# Reading the interface between a minibinder and FliJ

The starting design was a 63-residue minibinder that laid two helices against a helical surface of the flagellar protein FliJ from Methylophilaceae. All structures and binding outcomes here were computed, not measured.

Target sequence: MTAQSLVLVTLTELAGKEADQAAEKLVALNKLLEDAQVKLNMLTEYRNDYMAKLARDLETGMDAQSYQNFQSFIRKLDQAVGGQQESVELARNRVSAQRIVWQECQKKKLSYEVLAERSEKKAHQQEQKRDQKLMDEHAMRSSRQPGRG

Starting binder: MKRKRRERFIRLMRLLYSVLFKRNESKSGVSEDSLKRDFQNLYRQVKDFVESEEREEDDEEDE

Predicted structure:
Amino acid sequence: MTAQSLVLVTLTELAGKEADQAAEKLVALNKLLEDAQVKLNMLTEYRNDYMAKLARDLETGMDAQSYQNFQSFIRKLDQAVGGQQESVELARNRVSAQRIVWQECQKKKLSYEVLAERSEKKAHQQEQKRDQKLMDEHAMRSSRQPGRG
Amino acid sequence: MKRKRRERFIRLMRLLYSVLFKRNESKSGVSEDSLKRDFQNLYRQVKDFVESEEREEDDEEDE
Repeated sequence: MTAQSLVLVTLTELAGKEADQAAEKLVALNKLLEDAQVKLNMLTEYRNDYMAKLARDLETGMDAQSYQNFQSFIRKLDQAVGGQQESVELARNRVSAQRIVWQECQKKKLSYEVLAERSEKKAHQQEQKRDQKLMDEHAMRSSRQPGRG
Repeated sequence: MKRKRRERFIRLMRLLYSVLFKRNESKSGVSEDSLKRDFQNLYRQVKDFVESEEREEDDEEDE
């Protein structure tokens, strides 16, 4: 094995570790995005449910203080929905950025794998040529030796 | 009984706290204890309203 081939194998192994670490981070970020989306969906459903409750309560009669308290609650719920929408967008951006990082790690790993395979192929072909040359030289010497005898 | 609706409301308030609290931690100048007290006060004001409104519905529909 040539020194170049050994370096390429080592670089492939290191690039593989980097790609695995990037993939692990991408999985974790995707999980955080999923969790953030679930929270947004739950908040949206709660807001819709309580808005419908308010509409029903208004039809049956509602004093001013109860209306103000409920509206204050709905405003807090709207604020939470807006905040969670921002959290989902940030999580989505982090996933997108990490996907690019992972893709670059995969490209790097693949590049070293190809170069290492080519380097090993060259070394093997050179070994075969050397072995064939030695076998040819042995056959020539064997021809001369039987001629003595 | 009203256990299911109370548990749903409590889960909502916990979700609101985590979303609003986490967001306010990103902004300097707001203490954690002050946010908890403000949120607990809102929780109490709304809890009494929501539970009184749902009291009669829960008793009728439980099987």

From binder helix 1, Leu12, Leu15, Leu16, Val19 and Leu20 covered a largely hydrophobic strip that included target Met42, Leu43, Tyr46, Tyr50, Phe73, Leu77 and Ala80. On either side, binder Arg8 and Arg23 formed salt bridges with target Asp49 and Glu86. Helix 2 brought Leu42, Val46, Phe49, Val50 and Glu53 against a patch containing target Tyr50, Lys53, Phe70, Phe73 and Lys76.

## Candidate 1

The change p.Leu20Phe was predicted to be unfavorable for binding FliJ. In helix 1, Leu20 had rested against target Gln79 and Ala80; with phenylalanine, the binder could not be placed reliably. The rigid ring may have been too bulky so close to the target helix.

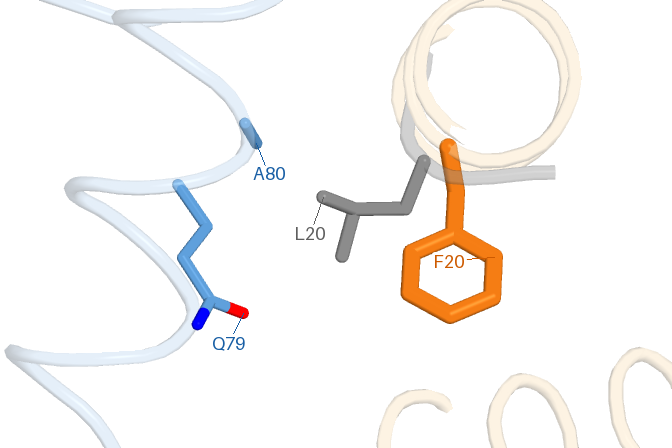
The change p.Leu20Phe beside target Gln79 and Ala80, with the old side chain gray, the new one orange and target residues blue. Each close-up shows one of several predicted models, with close polar atoms joined by dashes; some don't hold up in repeat predictions, and the text doesn't count them.

## Candidate 2

With p.Arg11Glu, the modelled binder was about as tight as the running best. Arg11, in helix 1, had only grazed target Tyr46, whereas glutamate hydrogen-bonded to it and leaned on target Met42. Elsewhere, binder Glu53 lost its salt bridge to target Lys53, so gains and losses may have cancelled. The change was not kept.

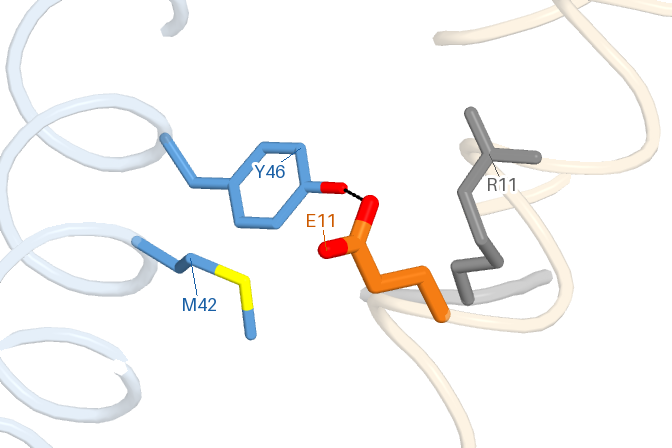
The change p.Arg11Glu with target Met42 and Tyr46.

## Candidate 3

Applied together, p.Arg8Thr, p.Arg23Thr, p.Val46Ile and p.Phe49Tyr were predicted to be detrimental. No dependable arrangement emerged. Threonine could not replace either arginine's salt bridge, while helix 2 gained bulk against target Phe73 and a hydroxyl near target Phe70. Any of these could have contributed.

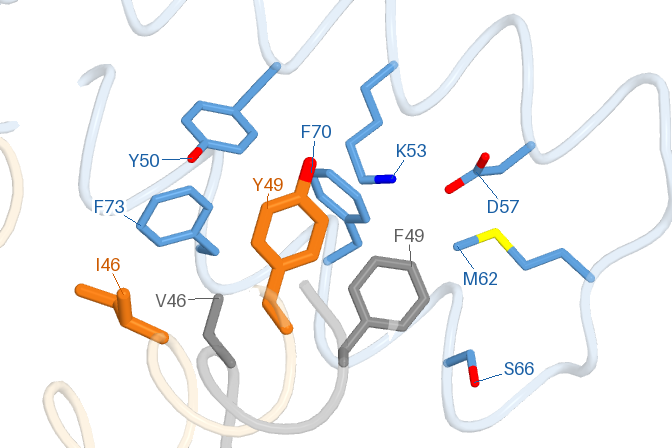
The changes p.Phe49Tyr and p.Val46Ile laid onto the earlier design's pose, near target Tyr50, Lys53, Phe70 and Phe73.

## Candidate 4

After p.Ser34Ala, the computed affinity was essentially the same. Neither residue at this helix 2 position made a lasting contact with FliJ. A salt bridge appeared between binder Asp38 and target Lys76 without evident benefit, and serine stayed.

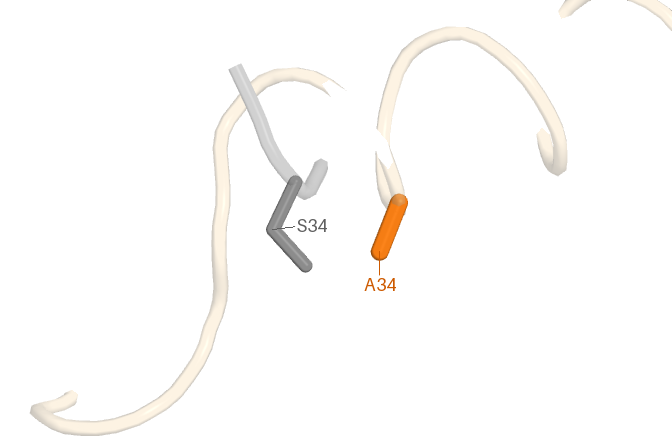
The change p.Ser34Ala, with no target residue close enough to draw.

## Candidate 5

Against the running best, p.Val46Ala gave better predicted binding and was carried forward. Both side chains met target Phe73, so the contacts alone did not explain the gain. Alanine favors helices more than valine does, and its smaller size may have let helix 2 settle closer to the ring.

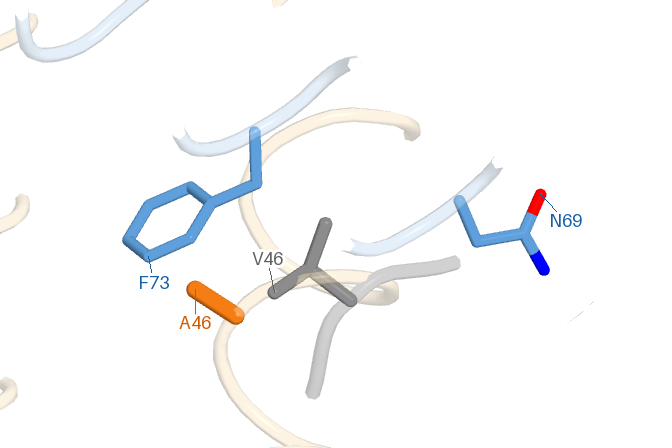
The change p.Val46Ala with target Asn69 and Phe73.

## Candidate 6

The combination of p.Leu12Tyr, p.Val19Thr, p.Leu20Phe and p.Ser52Arg was predicted to be strongly unfavorable, and the binder's position became uncertain. Leu12 had nestled among target Tyr46, Tyr50 and Phe73, Val19 had touched target Leu43 and Ala80, and Ser52 had hydrogen-bonded to target Lys53. The set put two hydroxyls into hydrophobic sites and a positive charge beside a lysine. Only p.Leu20Phe had already proved costly alone.

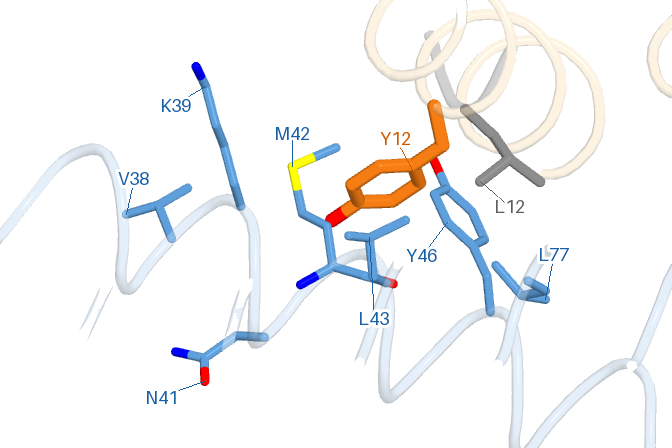
The change p.Leu12Tyr laid onto the earlier design's pose, near target Met42, Leu43, Tyr46 and Leu77.

## Candidate 7

With p.Arg23Phe, p.Asp48Leu, p.Phe49Leu and p.Asp58Glu, the result was a looser predicted binder, with no trustworthy placement. Binder Arg23 could no longer pair with target Glu86, and Phe49 gave up the ring that had met target Lys53, Phe70 and Phe73. Asp48 and Asp58 had made little or no contact, which made them less obvious suspects, although no change was isolated.

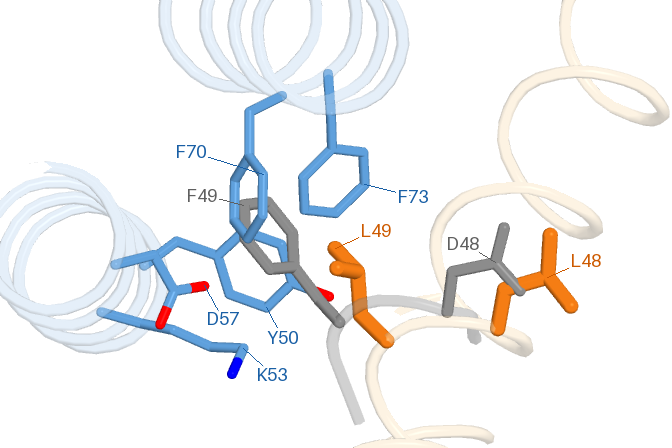
The changes p.Phe49Leu and p.Asp48Leu near target Tyr50, Lys53, Phe70 and Phe73.

## Candidate 8

Applied as a group, p.Ser18Glu, p.Lys22Arg, p.Glu25Val and p.Phe49Ile were predicted to be beneficial, and all four entered the running best. In helix 1, Glu18 formed a salt bridge with target Lys39, which serine had scarcely reached; positions 22 and 25 stayed clear of FliJ. In helix 2, Ile49 retained the contacts with target Lys53, Phe70 and Phe73 and added Tyr50.

Binder Arg23, Gln45 and Glu56 also gained polar contacts with target Gln84, Ser72 and Lys53, respectively. The charge pairing and the reshaped hydrophobic contact were both plausible contributors, but their shares could not be separated.

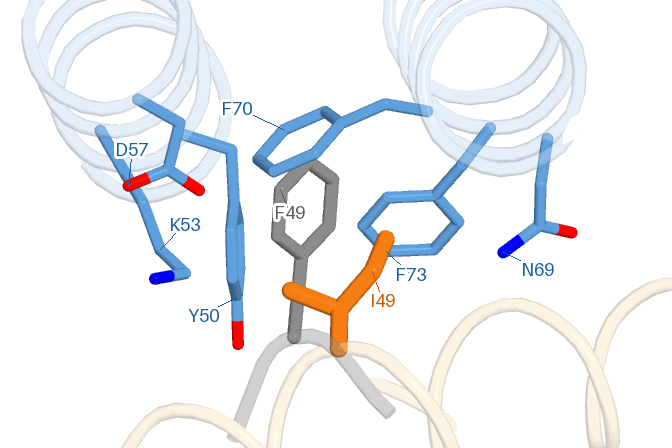
The change p.Phe49Ile among target Tyr50, Lys53, Phe70 and Phe73.

## Candidate 9

After p.Arg11Lys, the expected affinity was about the same, and arginine was retained. Both side chains lay against target Met42. Since glutamate had also been tolerated, charge seemed to matter little at this helix 1 position.

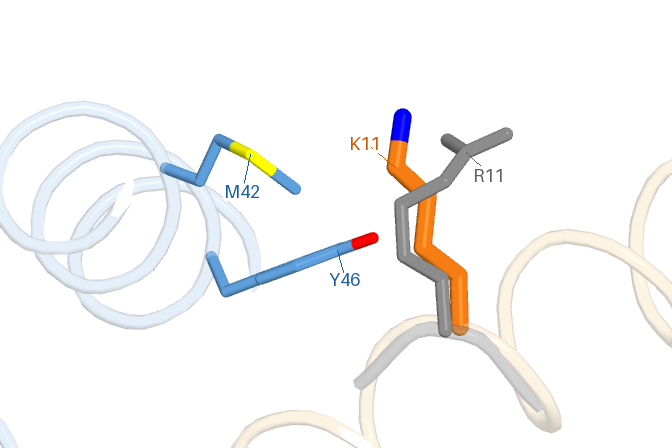
The change p.Arg11Lys with target Met42 and Tyr46.

## Candidate 10

Compared with the running best, p.Leu20Ile came out worse in predicted binding. Leucine had reached target Lys76, Gln79 and Ala80, while isoleucine held no consistent contact. Binder Arg23 also lost its hydrogen bonds to target Gln84 and Ser87. With phenylalanine disfavored too, the site appeared to need leucine's shape as well as its hydrophobicity.

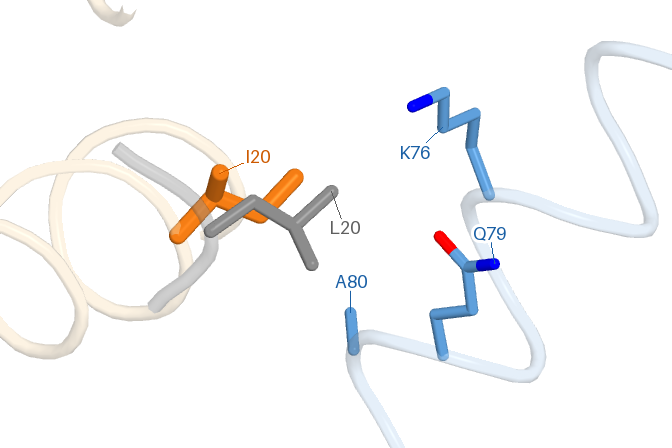
The change p.Leu20Ile near target Lys76, Gln79 and Ala80.

## Candidate 11

The change p.Arg8Leu was unfavorable in the prediction. Arginine had lain along target Tyr46 and paired with target Asp49; leucine was left with only a backbone hydrogen bond to Tyr46. This end of helix 1 probably benefited from a long side chain that could both cover the ring and reach the carboxylate.

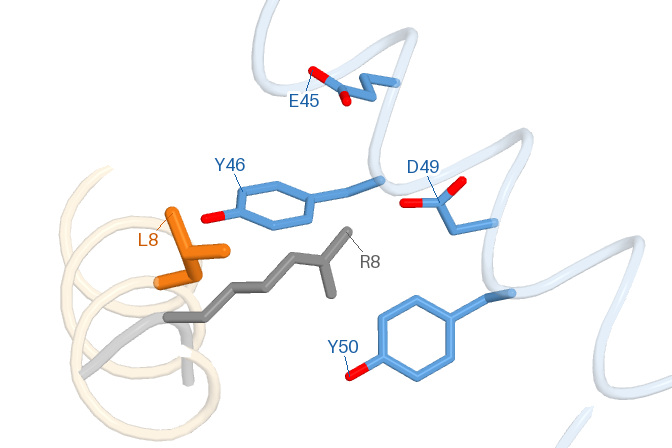
The change p.Arg8Leu near target Glu45, Tyr46, Asp49 and Tyr50.

## Candidate 12

With p.Ala46Gly, the modelled binder was tighter, and it became the running best. Glycine only brushed target Phe73, but binder Leu12 and Met13 now lay against that ring. Glycine usually destabilizes a helix, yet valine, alanine and glycine had been progressively better here. I inferred that making room in helix 2 let helix 1 engage Phe73 more fully.

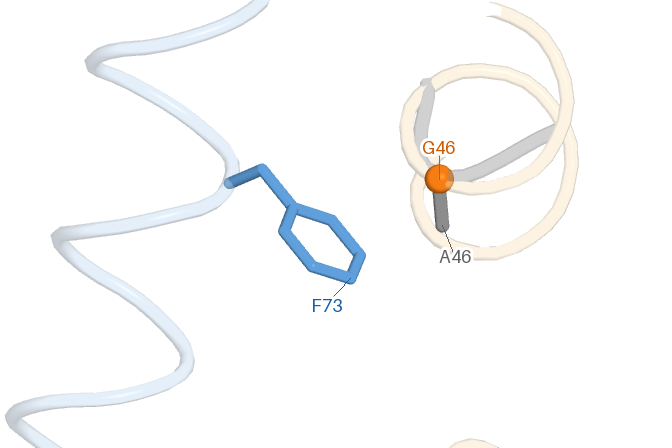
The change p.Ala46Gly facing target Phe73.

## Candidate 13

Applied together, p.Phe9Lys, p.Leu12Asn, p.Gln45Asn and p.Glu56Thr were predicted to be severely detrimental. The complex could not be modelled with confidence. Polar residues replaced Leu12, amid the target's aromatic rings, and Phe9, at the edge of target Tyr50. Shortening Gln45 put its hydrogen bond to target Ser72 at risk, and threonine could not reproduce Glu56's salt bridge to target Lys53. The loss belonged to the set as a whole.

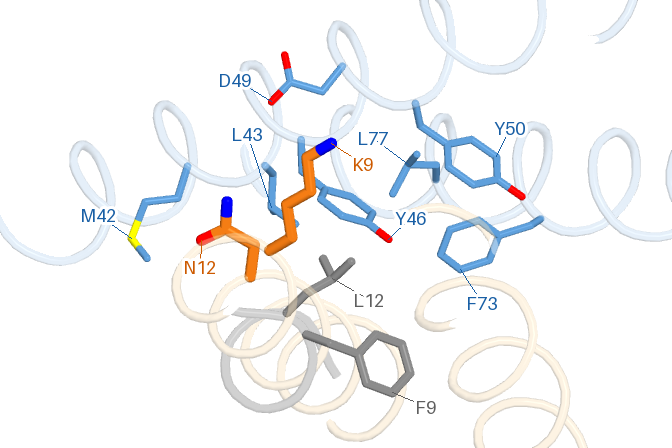
The changes p.Leu12Asn and p.Phe9Lys near target Tyr46, Tyr50, Phe73 and Leu77.

## Candidate 14

After p.Ile49Asn, the computed affinity was far lower, and the binder had no well-defined placement. Isoleucine had fitted among target Tyr50, Lys53, Phe70 and Phe73. An amide in this mostly aromatic pocket would probably shed water without finding good hydrogen-bond partners.

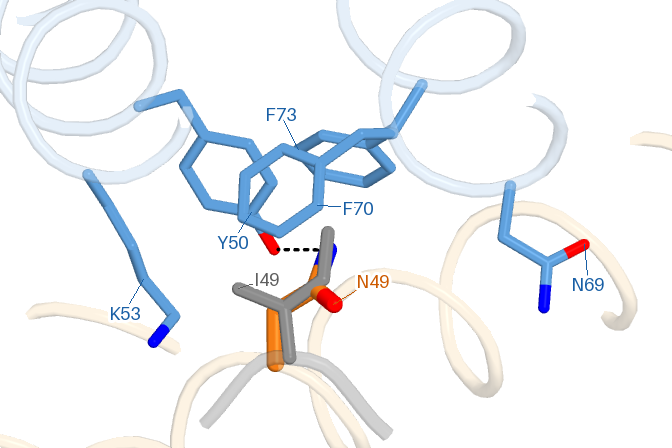
The change p.Ile49Asn among target Tyr50, Lys53, Phe70 and Phe73.

## Candidate 15

Relative to the running best, p.Glu53Phe improved predicted binding and was kept. In helix 2, glutamate had touched only target Lys53, whereas the ring spread across target Asp49, Tyr50 and Lys53. Binder Arg5 gained a salt bridge to target Asp49 and Ser52 a hydrogen bond to target Lys53, although binder Ile49 lost touch with that lysine. Extending the hydrophobic cover, and removing a negative charge near target aspartates, may both have helped.

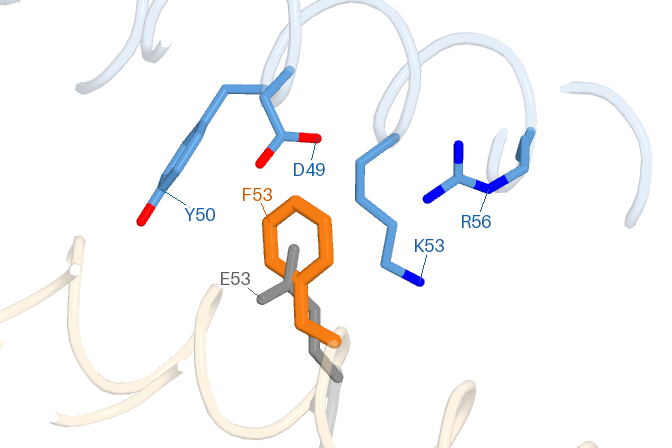
The change p.Glu53Phe with target Asp49, Tyr50, Lys53 and Arg56.

## Candidate 16

The change p.Phe9Ser was predicted to be strongly unfavorable. Phe9 had made only glancing contact with target Tyr50, and serine made no stable one, a difference too small to explain the loss. Binder Arg5 lost its salt bridge to target Asp49, and distant Arg23 shifted from target Gln84 to Gly83. Phe9 may therefore have supported the binder's own helical arrangement.

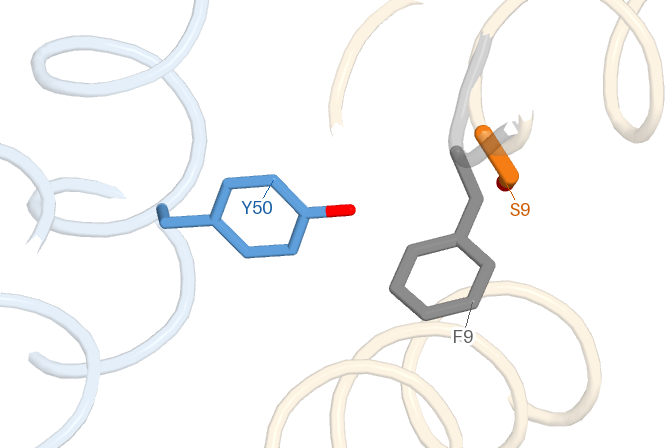
The change p.Phe9Ser near target Tyr50.

## Candidate 17

With p.Asp38Glu, the predicted binder was about as tight as the running best, and the change was not adopted. The longer side chain reached from helix 2 to target Lys76, forming a salt bridge that aspartate had not sustained. As in candidate 4, pairing with this lysine brought no clear gain, perhaps because water competed for both charges.

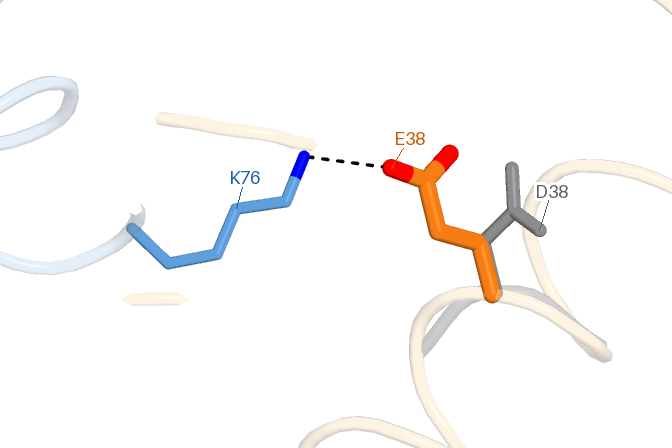
The change p.Asp38Glu with target Lys76.

## What FliJ wants from a binder

The best design overall was candidate 15, with far better predicted binding than the start and a confidently modelled interface. It carried p.Ser18Glu, p.Lys22Arg, p.Glu25Val, p.Val46Gly, p.Phe49Ile and p.Glu53Phe.

Final binder: MKRKRRERFIRLMRLLYEVLFRRNVSKSGVSEDSLKRDFQNLYRQGKDIVESFEREEDDEEDE

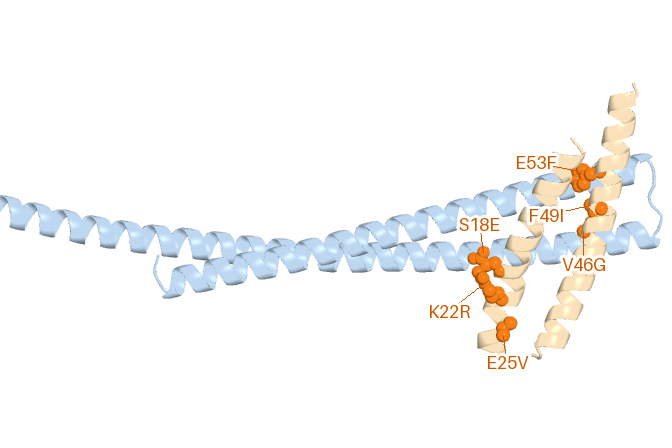
The whole final complex, with the target pale blue, the binder pale orange and side chains that differ from the start as orange spheres.

The predictions favored a continuous hydrophobic face over target Tyr46, Tyr50, Phe70, Phe73 and Leu77. Binder Leu12, Met13, Leu15, Leu16, Val19 and Leu20 supplied it from helix 1, with Leu42, Ile49 and Phe53 from helix 2. Shape mattered: binder position 20 preferred leucine, 46 the least possible bulk, and 53 an aromatic ring over glutamate.

Around that face, the predictions favored keeping binder Arg8 against target Tyr46 and Asp49. Binder Glu18 complemented target Lys39, though it was never tested alone. Varying binder position 11 or adding a salt bridge to target Lys76 made little difference. The changes to avoid were a polar residue like asparagine at binder position 49, phenylalanine or isoleucine at 20, extra bulk at 46, and the loss of Arg8 or Phe9, even though Phe9 hardly met the target.